The target is a DUF1642 domain-containing protein from Bacillus.

Target sequence: MKPEITKEQAEAIEFLREHYDDRRILELYDEDVIGHVHDAYGHDCGSLYDLDLIDFAAALINGYEIAKSPEQKVREHYEKLAAKRRYVPGCIDEIKVYTEMDTIRRTLDMLGIEIDFVNVIREEADANGFGY

Starting binder: SKKEALYAAHKARMEKLKKQSVKLVKKKLAKLEAAGGGEEAKKALLELQAEKNKKTEALIVSQYEEMLKAIEEEEAAQ

The predicted pose of the binder on its target:
């Protein structure tokens, strides 16, 4: 199975592959230097230490999938609610879906969390596939 | 100056090493304890991490010295 890793971890792996083979990358990880070899040039690979050795090696050798952030999971759930609302207009289920969507926005506001297209409206975020 | 900016960046890298080392040691000690490791194993782990930190410090110093040499060569060519 391919491990799920963060976008930052994936970028770190692909950057290291431009410079080293897989064996050398594993040696750098084991020597605890991987976050420092290119740090001076703006390439901080330290996020890879959040992966266990087994997950890191699996991601490197077998490949990986990029994990969805908690914010992306909430946005996807919100978008599912918005799509569901469009299919049930003018009924009690529409009221329930609207209430759930409003509750999500209010909860994020109370926590100080901003998620684009959920509780933050941006001009370019209004595009529905048209070129802006 | 270029030298002053380089030295400030070097100090920041050394502080990053210190902070990352603390984080890594804590994580490795927790795993060792979960696996039933005793005090002799913990001491060996701490000694190994200290040696790795020295090697990483040497890497950072070496990169600083290379960049400093490049700046000095540039200034000498003026």
């Amino acid at each position: 199975m391919k491990p799920e890793i963060t976008k930052e971890q994936a970028e770190a792996i692909e950057f290291l592959r431009e410079h080293y083979d897989d064996r050398r990358i594993l040696e750098l990880y084991d020597e605890d230097v991987i976050g420092h070899v290119h740090d001076a040039y703006g390439h901080d690979c330290g996020s890879l230490y959040d992966l266990d050795l087994i997950d890191f090696a699996a991601a490197l050798i077998n490949g990986y999938e990029i994990a969805k952030s908690p914010e992306q999971k909430v946005r996807e759930h919100y978008e599912k609610l918005a799509a569901k609302r469009r299919y049930v207009p003018g009924c009690i289920d529409e009221i329930k879906v609207y209430t759930e969507m409003d509750t999500i926005r209010r909860t994020l506001d109370m926590l100080g969390i901003e998620i684009d297209f959920v509780n933050v409206i941006r001009e370019e975020a209004d595009a529905n596939g048209f070129g802006y | 100056s270029k030298k002053e900016a380089l030295y400030a960046a070097h100090k920041a890298r050394m502080e990053k090493l210190k902070k990352q080392s603390v984080k890594l040691v804590k994580k490795k000690l927790a795993k060792l304890e979960a696996a039933g490791g005793g005090e002799e194993a913990k001491k060996a782990l701490l000694e190994l991490q200290a040696e790795k930190n020295k090697k990483t410090e040497a890497l950072i110093v070496s990169q600083y010295e290379e960049m400093l040499k490049a700046i000095e060569e540039e200034e000498a060519a003026q």

Every structure and binding outcome described here was predicted by computation rather than measured.

## Mutant 1: positions 24, 31 and 56

The binder's changes were L24→Y + K31→H + T56→E. L24 had packed against target D32 and Y49, K31 had grazed target D52, and T56 had rested on target V33 and H36.

The mutant looked like a worse binder in prediction than the starting sequence, which remained the working design. It had no reliable placement on the target. Glutamate may have been unwelcome beside a valine on this acidic surface, though any of the changes could have been responsible.

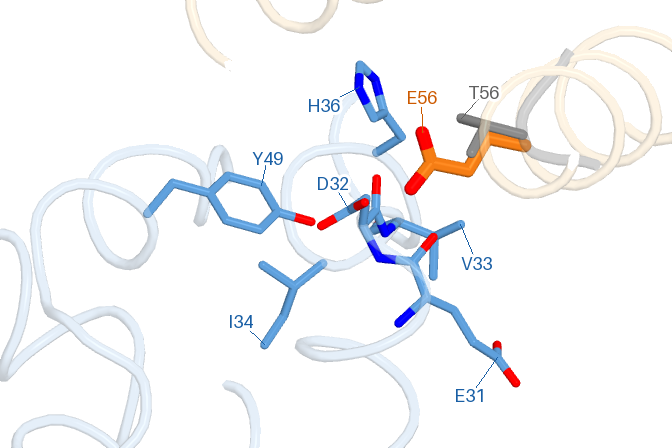
T56→E near target D32, V33 and H36, with the old side chain gray, the new one orange and target residues blue. Dashes in these pictures mark polar contacts in a single prediction; a bond that most other predictions lack is treated as absent in the text.

## Mutant 2: positions 13, 24 and 63

Next came R13→H + L24→W + Q63→H. R13 had formed a salt bridge with target D39, hydrogen-bonded to the H36 backbone and packed on A40. L24 had lain against target D32 and Y49, while Q63 had brushed H36 and V37.

Against the working design, this mutant was predicted to bind more weakly, and its pose was uncertain. Histidine is shorter than arginine and mostly neutral, so losing the D39 pairing was one possible cause.

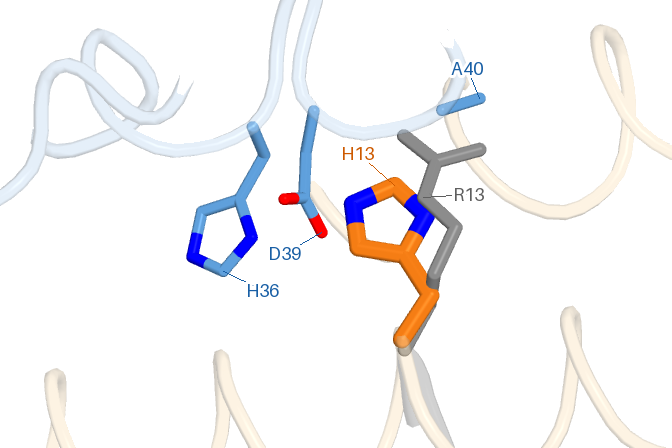
R13→H beside target H36, D39 and A40.

## Mutant 3: positions 13, 17 and 23

This mutant carried R13→K + L17→Y + K23→R. R13 had engaged target H36, D39 and A40, L17 had packed on H36, and K23 had paired with D50.

The combination impaired predicted binding and gave no dependable pose. Charge was conserved, which suggested a problem of shape or hydrogen bonding, perhaps tyrosine's bulk.

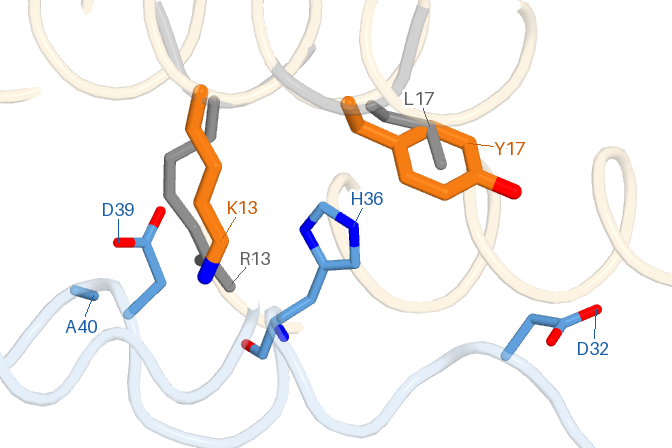
R13→K and L17→Y with target D32, H36, D39 and A40.

## Mutant 4: position 59

L59→V shortened a helix 2 side chain that had only lightly touched target H36 and V37.

The mutant appeared a poorer binder than the working design, with no convincing computed pose. So faint an original contact did little to explain the loss.

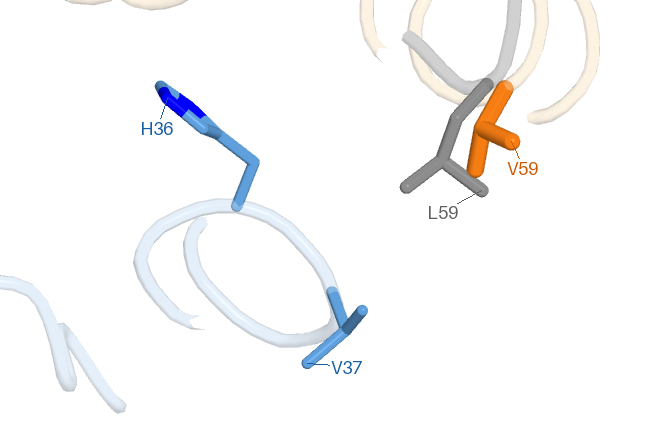
L59→V near target H36 and V37.

## Mutant 5: positions 20 and 56

In Q20→R + T56→V, the old helix 1 glutamine had hydrogen-bonded to target H36, and the helix 2 threonine had packed on V33 and H36.

This mutant was predicted to bind more tightly and became the working design. R20 kept the hydrogen bond, packed on H36 and added a salt bridge to target D44, while V56 kept threonine's contacts. Binder L59 and M67 gained packing on target H36 and A40 respectively, though binder K16 lost G35 and H36. The new charge pair could have helped, as could replacing a hydroxyl with a methyl beside V33.

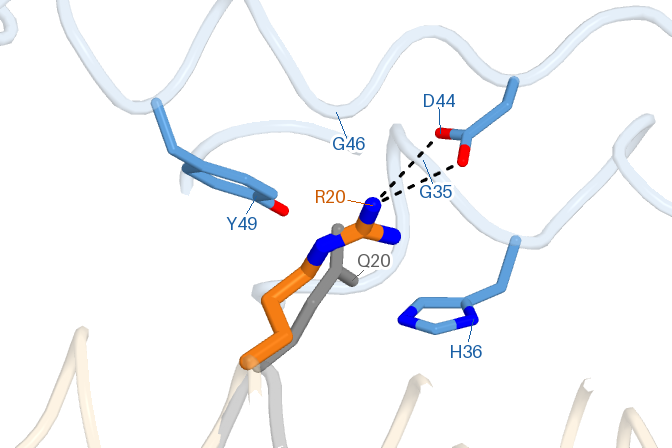
Q20→R among target G35, H36, D44 and Y49.

## Mutant 6: positions 25, 28 and 59

The changes were V25→L + K28→R + L59→V. V25 had made no steady target contact, K28 had paired with target D32, and L59 now lay against H36 and V37.

Together they improved predicted binding, and all were carried forward. L25 stayed off the target, R28 kept the salt bridge, and V59 added target V33 to its contacts. Binder Q63 gained a hydrogen bond to the H36 backbone, V56 reached D32, and K16 regained H36, while L17 and R20 loosened from that histidine. Since L59→V alone had hurt earlier, either its effect depended on context, perhaps on V56, or the other changes outweighed it.

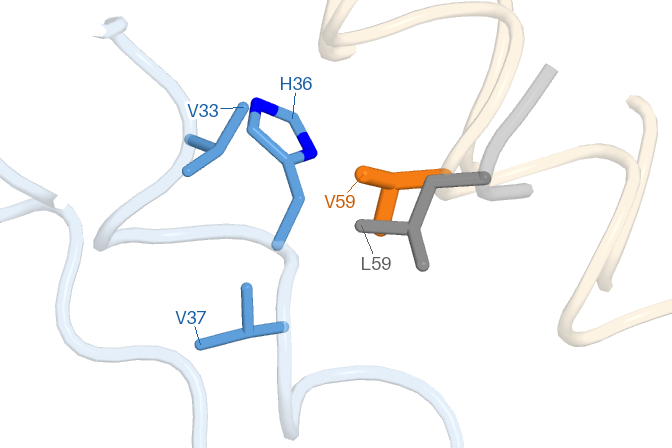
L59→V with target V33, H36 and V37.

## Mutant 7: positions 17 and 60

L17→Q + I60→F altered a residue on each helix, both of which had been at the fringe of target H36.

The mutant looked like a much worse binder in prediction and could not be placed reliably. The slight original contacts offered no explanation, although phenylalanine might have crowded H36.

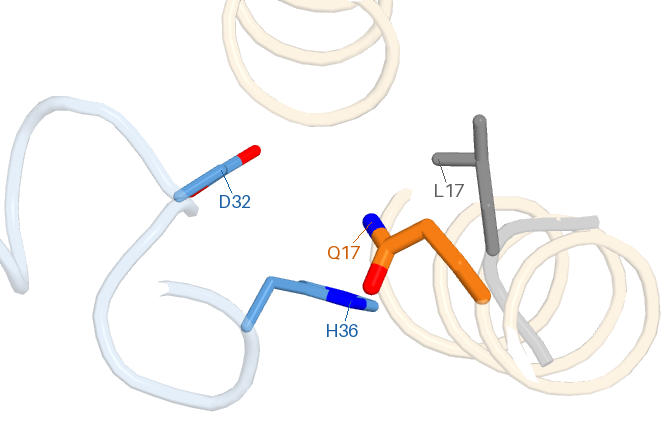
L17→Q near target D32 and H36.

## Mutant 8: positions 20, 52 and 56

Here the changes were R20→K + K52→Y + V56→A. R20 had paired with target D44. K52 had hydrogen-bonded to the target's D30 backbone and packed on D32, and V56 had covered D32, V33 and H36.

Predicted binding was far weaker than for the working design, with no trustworthy pose. Losing a positive charge beside aspartates and shrinking a packing residue were both plausible causes.

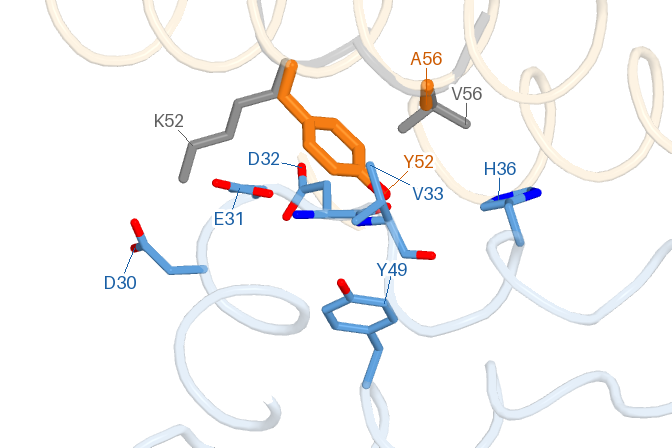
K52→Y and V56→A facing target D30, D32, V33 and H36.

## Mutant 9: position 56

V56→L enlarged the side chain resting on target D32, V33 and H36.

This single change sharply impaired predicted binding and left the pose unresolved. Both residues are hydrophobic, so the site probably selected for shape, accommodating compact, beta-branched valine better than the longer leucine.

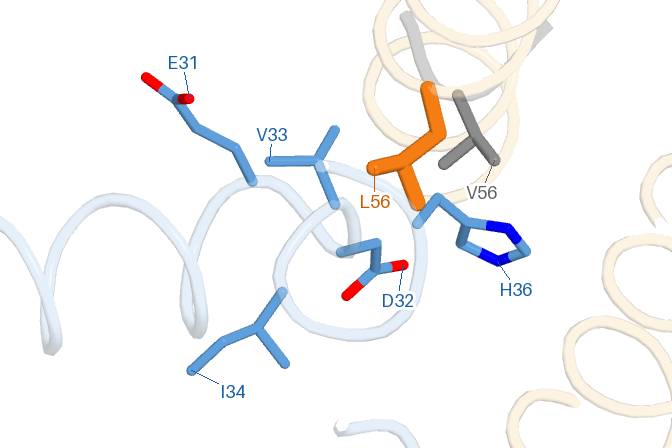
V56→L against target D32, V33 and H36.

## Mutant 10: position 17

L17→G removed a helix 1 side chain that had only skimmed target H36.

The mutant looked like a better binder in prediction and became the working design. G17 itself remained marginal to the interface. Binder R20 regained packing on target H36, L24 packed on D32, and K52 formed a salt bridge with D30. The K16–H36, V56–V33 and M67–A40 binder–target contacts were lost. Glycine usually destabilizes helices, but removing bulk here may have let the neighbors settle more favorably.

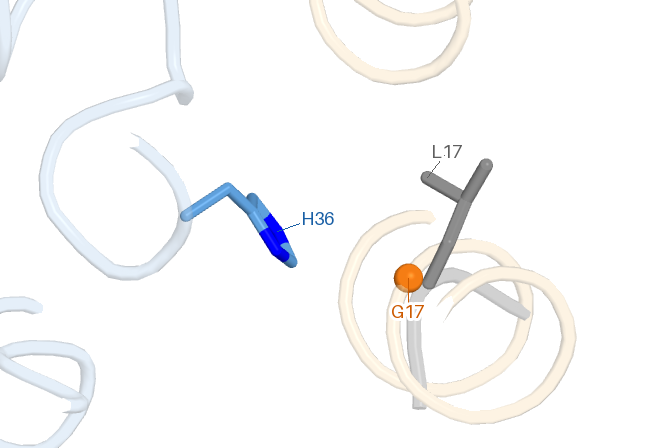
L17→G beside target H36.

## Mutant 11: positions 17, 20 and 59

G17→L + R20→Q + V59→L restored starting residues. G17 had been just within reach of target H36, R20 had engaged H36 and D44, and V59 had packed on V33, H36 and V37.

Against the working design, the mutant was predicted to bind far more weakly. L17 only grazed H36, and L59 kept only V33. Q20 hydrogen-bonded to target H36 and the D32 backbone and packed on Y49, but lacked the D44 salt bridge. Binder K52 lost its salt bridge to D30, and K55 lost target E31. Binder R13 pairing with D39 and M67 packing on A40 apparently could not compensate.

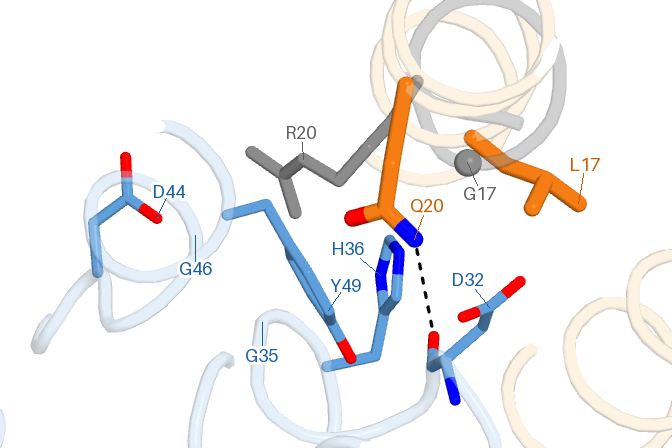
R20→Q and G17→L with target D32, H36, D44 and Y49.

## Mutant 12: positions 16 and 55

K16→H + K55→V replaced a lysine on each helix. K16 had bridged target D39 and D44, while K55 had paired with E31 and packed against E31 and V33.

The pair greatly impaired predicted binding, and no reliable pose emerged. Both replacements were shorter and largely uncharged, so they probably could not sustain those salt bridges.

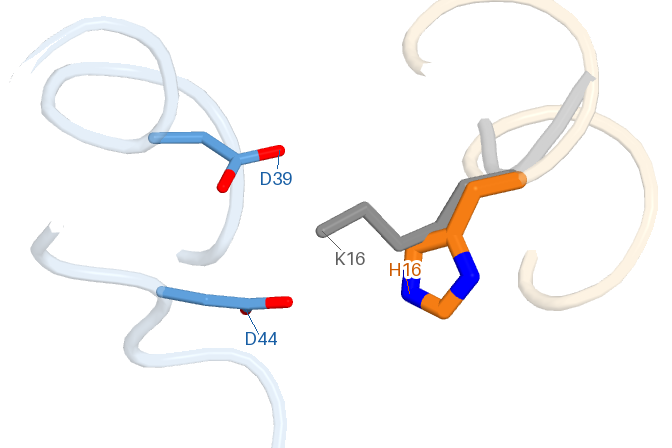
K16→H near target D39 and D44.

## Mutant 13: positions 55, 56 and 66

K55→R + V56→Y + E66→K all fell on helix 2. K55 had contacted target E31 and V33, V56 had packed on D32 and H36, and E66 had hydrogen-bonded to Y41.

The mutant appeared a far poorer binder, and its computed placement was uncertain. Tyrosine may have overfilled the site where leucine had fared badly, and lysine could not accept a hydrogen bond as glutamate could.

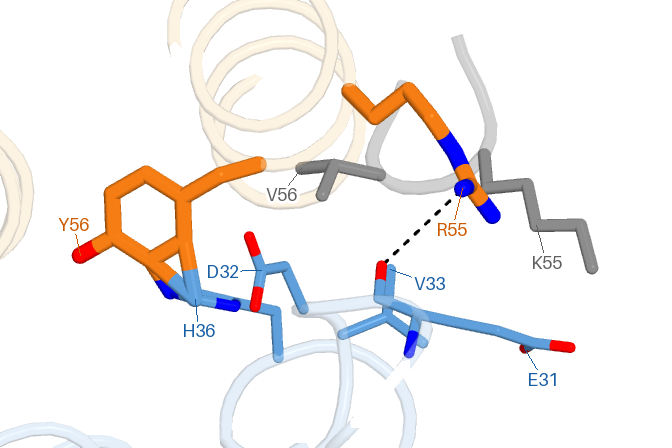
V56→Y and K55→R facing target E31, D32, V33 and H36.

## Mutant 14: position 52

K52→E reversed the charge of a residue that had bonded to target D30, through both backbone and side chain, and packed on D32.

Predicted binding was much weaker than for the working design, with no credible pose. The likely reason was repulsion from the target's acidic D30–E31–D32 stretch, compounded by the lost bonds.

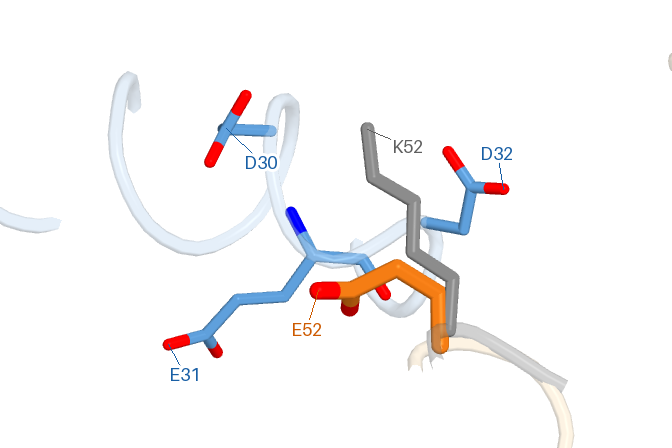
K52→E beside target D30, E31 and D32.

## Mutant 15: positions 20, 24 and 55

The changes were R20→Q + L24→F + K55→G. R20 had contacted target H36 and D44, L24 had packed on D32 and Y49, and K55 had engaged E31 and V33.

The combination severely impaired predicted binding, and the pose was doubtful. Removing the partners of D44 and E31 could have explained this. Every aromatic tried at position 24 had now accompanied a loss, though none was tested alone.

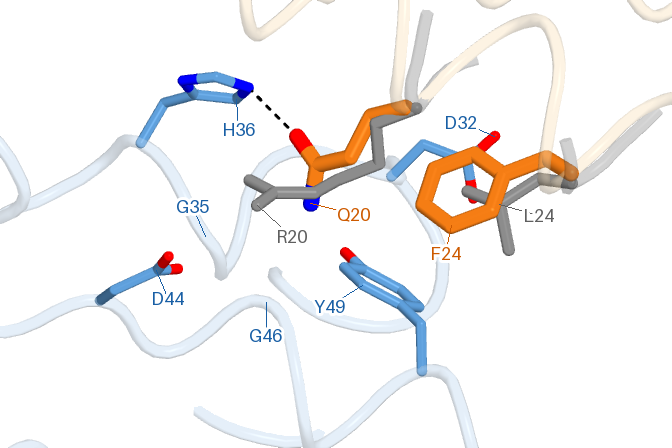
R20→Q and L24→F with target D32, H36, D44 and Y49.

## Mutant 16: positions 17, 20 and 28

In G17→L + R20→Q + R28→K, the glycine had lain at the edge of target H36, R20 had engaged H36 and D44, and R28 had paired with D32.

The mutant looked like a far worse binder in prediction and had no dependable pose. It shared two reversions with mutant 11, suggesting that restored bulk at 17, lost charge at 20, or both were costly.

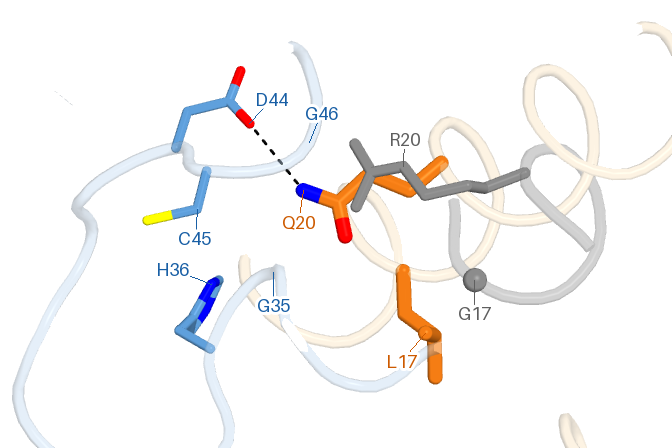
R20→Q and G17→L near target G35, H36 and D44.

## What the predictions favor

The best design was mutant 10, carrying L17→G + Q20→R + V25→L + K28→R + T56→V + L59→V. It was predicted to bind far better than the starting sequence, with a confidently modelled interface.

Final binder: SKKEALYAAHKARMEKGKKRSVKLLKKRLAKLEAAGGGEEAKKALLELQAEKNKKVEAVIVSQYEEMLKAIEEEEAAQ

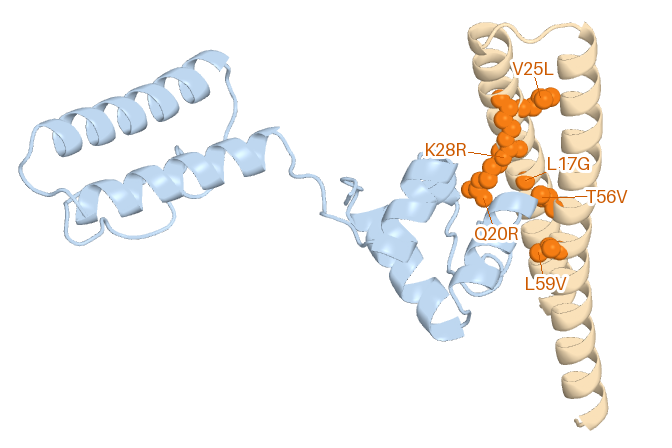
The final complex, with the target pale blue, the binder pale orange and side chains that differ from the start as orange spheres.

The predictions favored long, positive side chains facing the target's acids: binder K16 at D39 and D44, R20 at D44, R28 at D32, K52 at D30 and K55 at E31. Of these charges, only that at 52 was tested alone.

Around target V33, H36 and V37, they favored compact hydrophobic residues, namely binder V56 and, in this context, V59, alongside I60, with glycine leaving room at 17. Binder L24 packed on target D32 and Y49, and R13 on D39 and A40. Hydrogen bonds completed the interface, from binder K27 to the Y49 backbone, Q49 to D32, Q63 to the H36 and V37 backbone, and E66 to Y41.

The clearest things to avoid were a negative charge at binder position 52 and a larger side chain at 56. With less certainty, the predictions also disfavored bulk at 17, aromatics at 24 and removing the positive charges at 16, 20 or 55.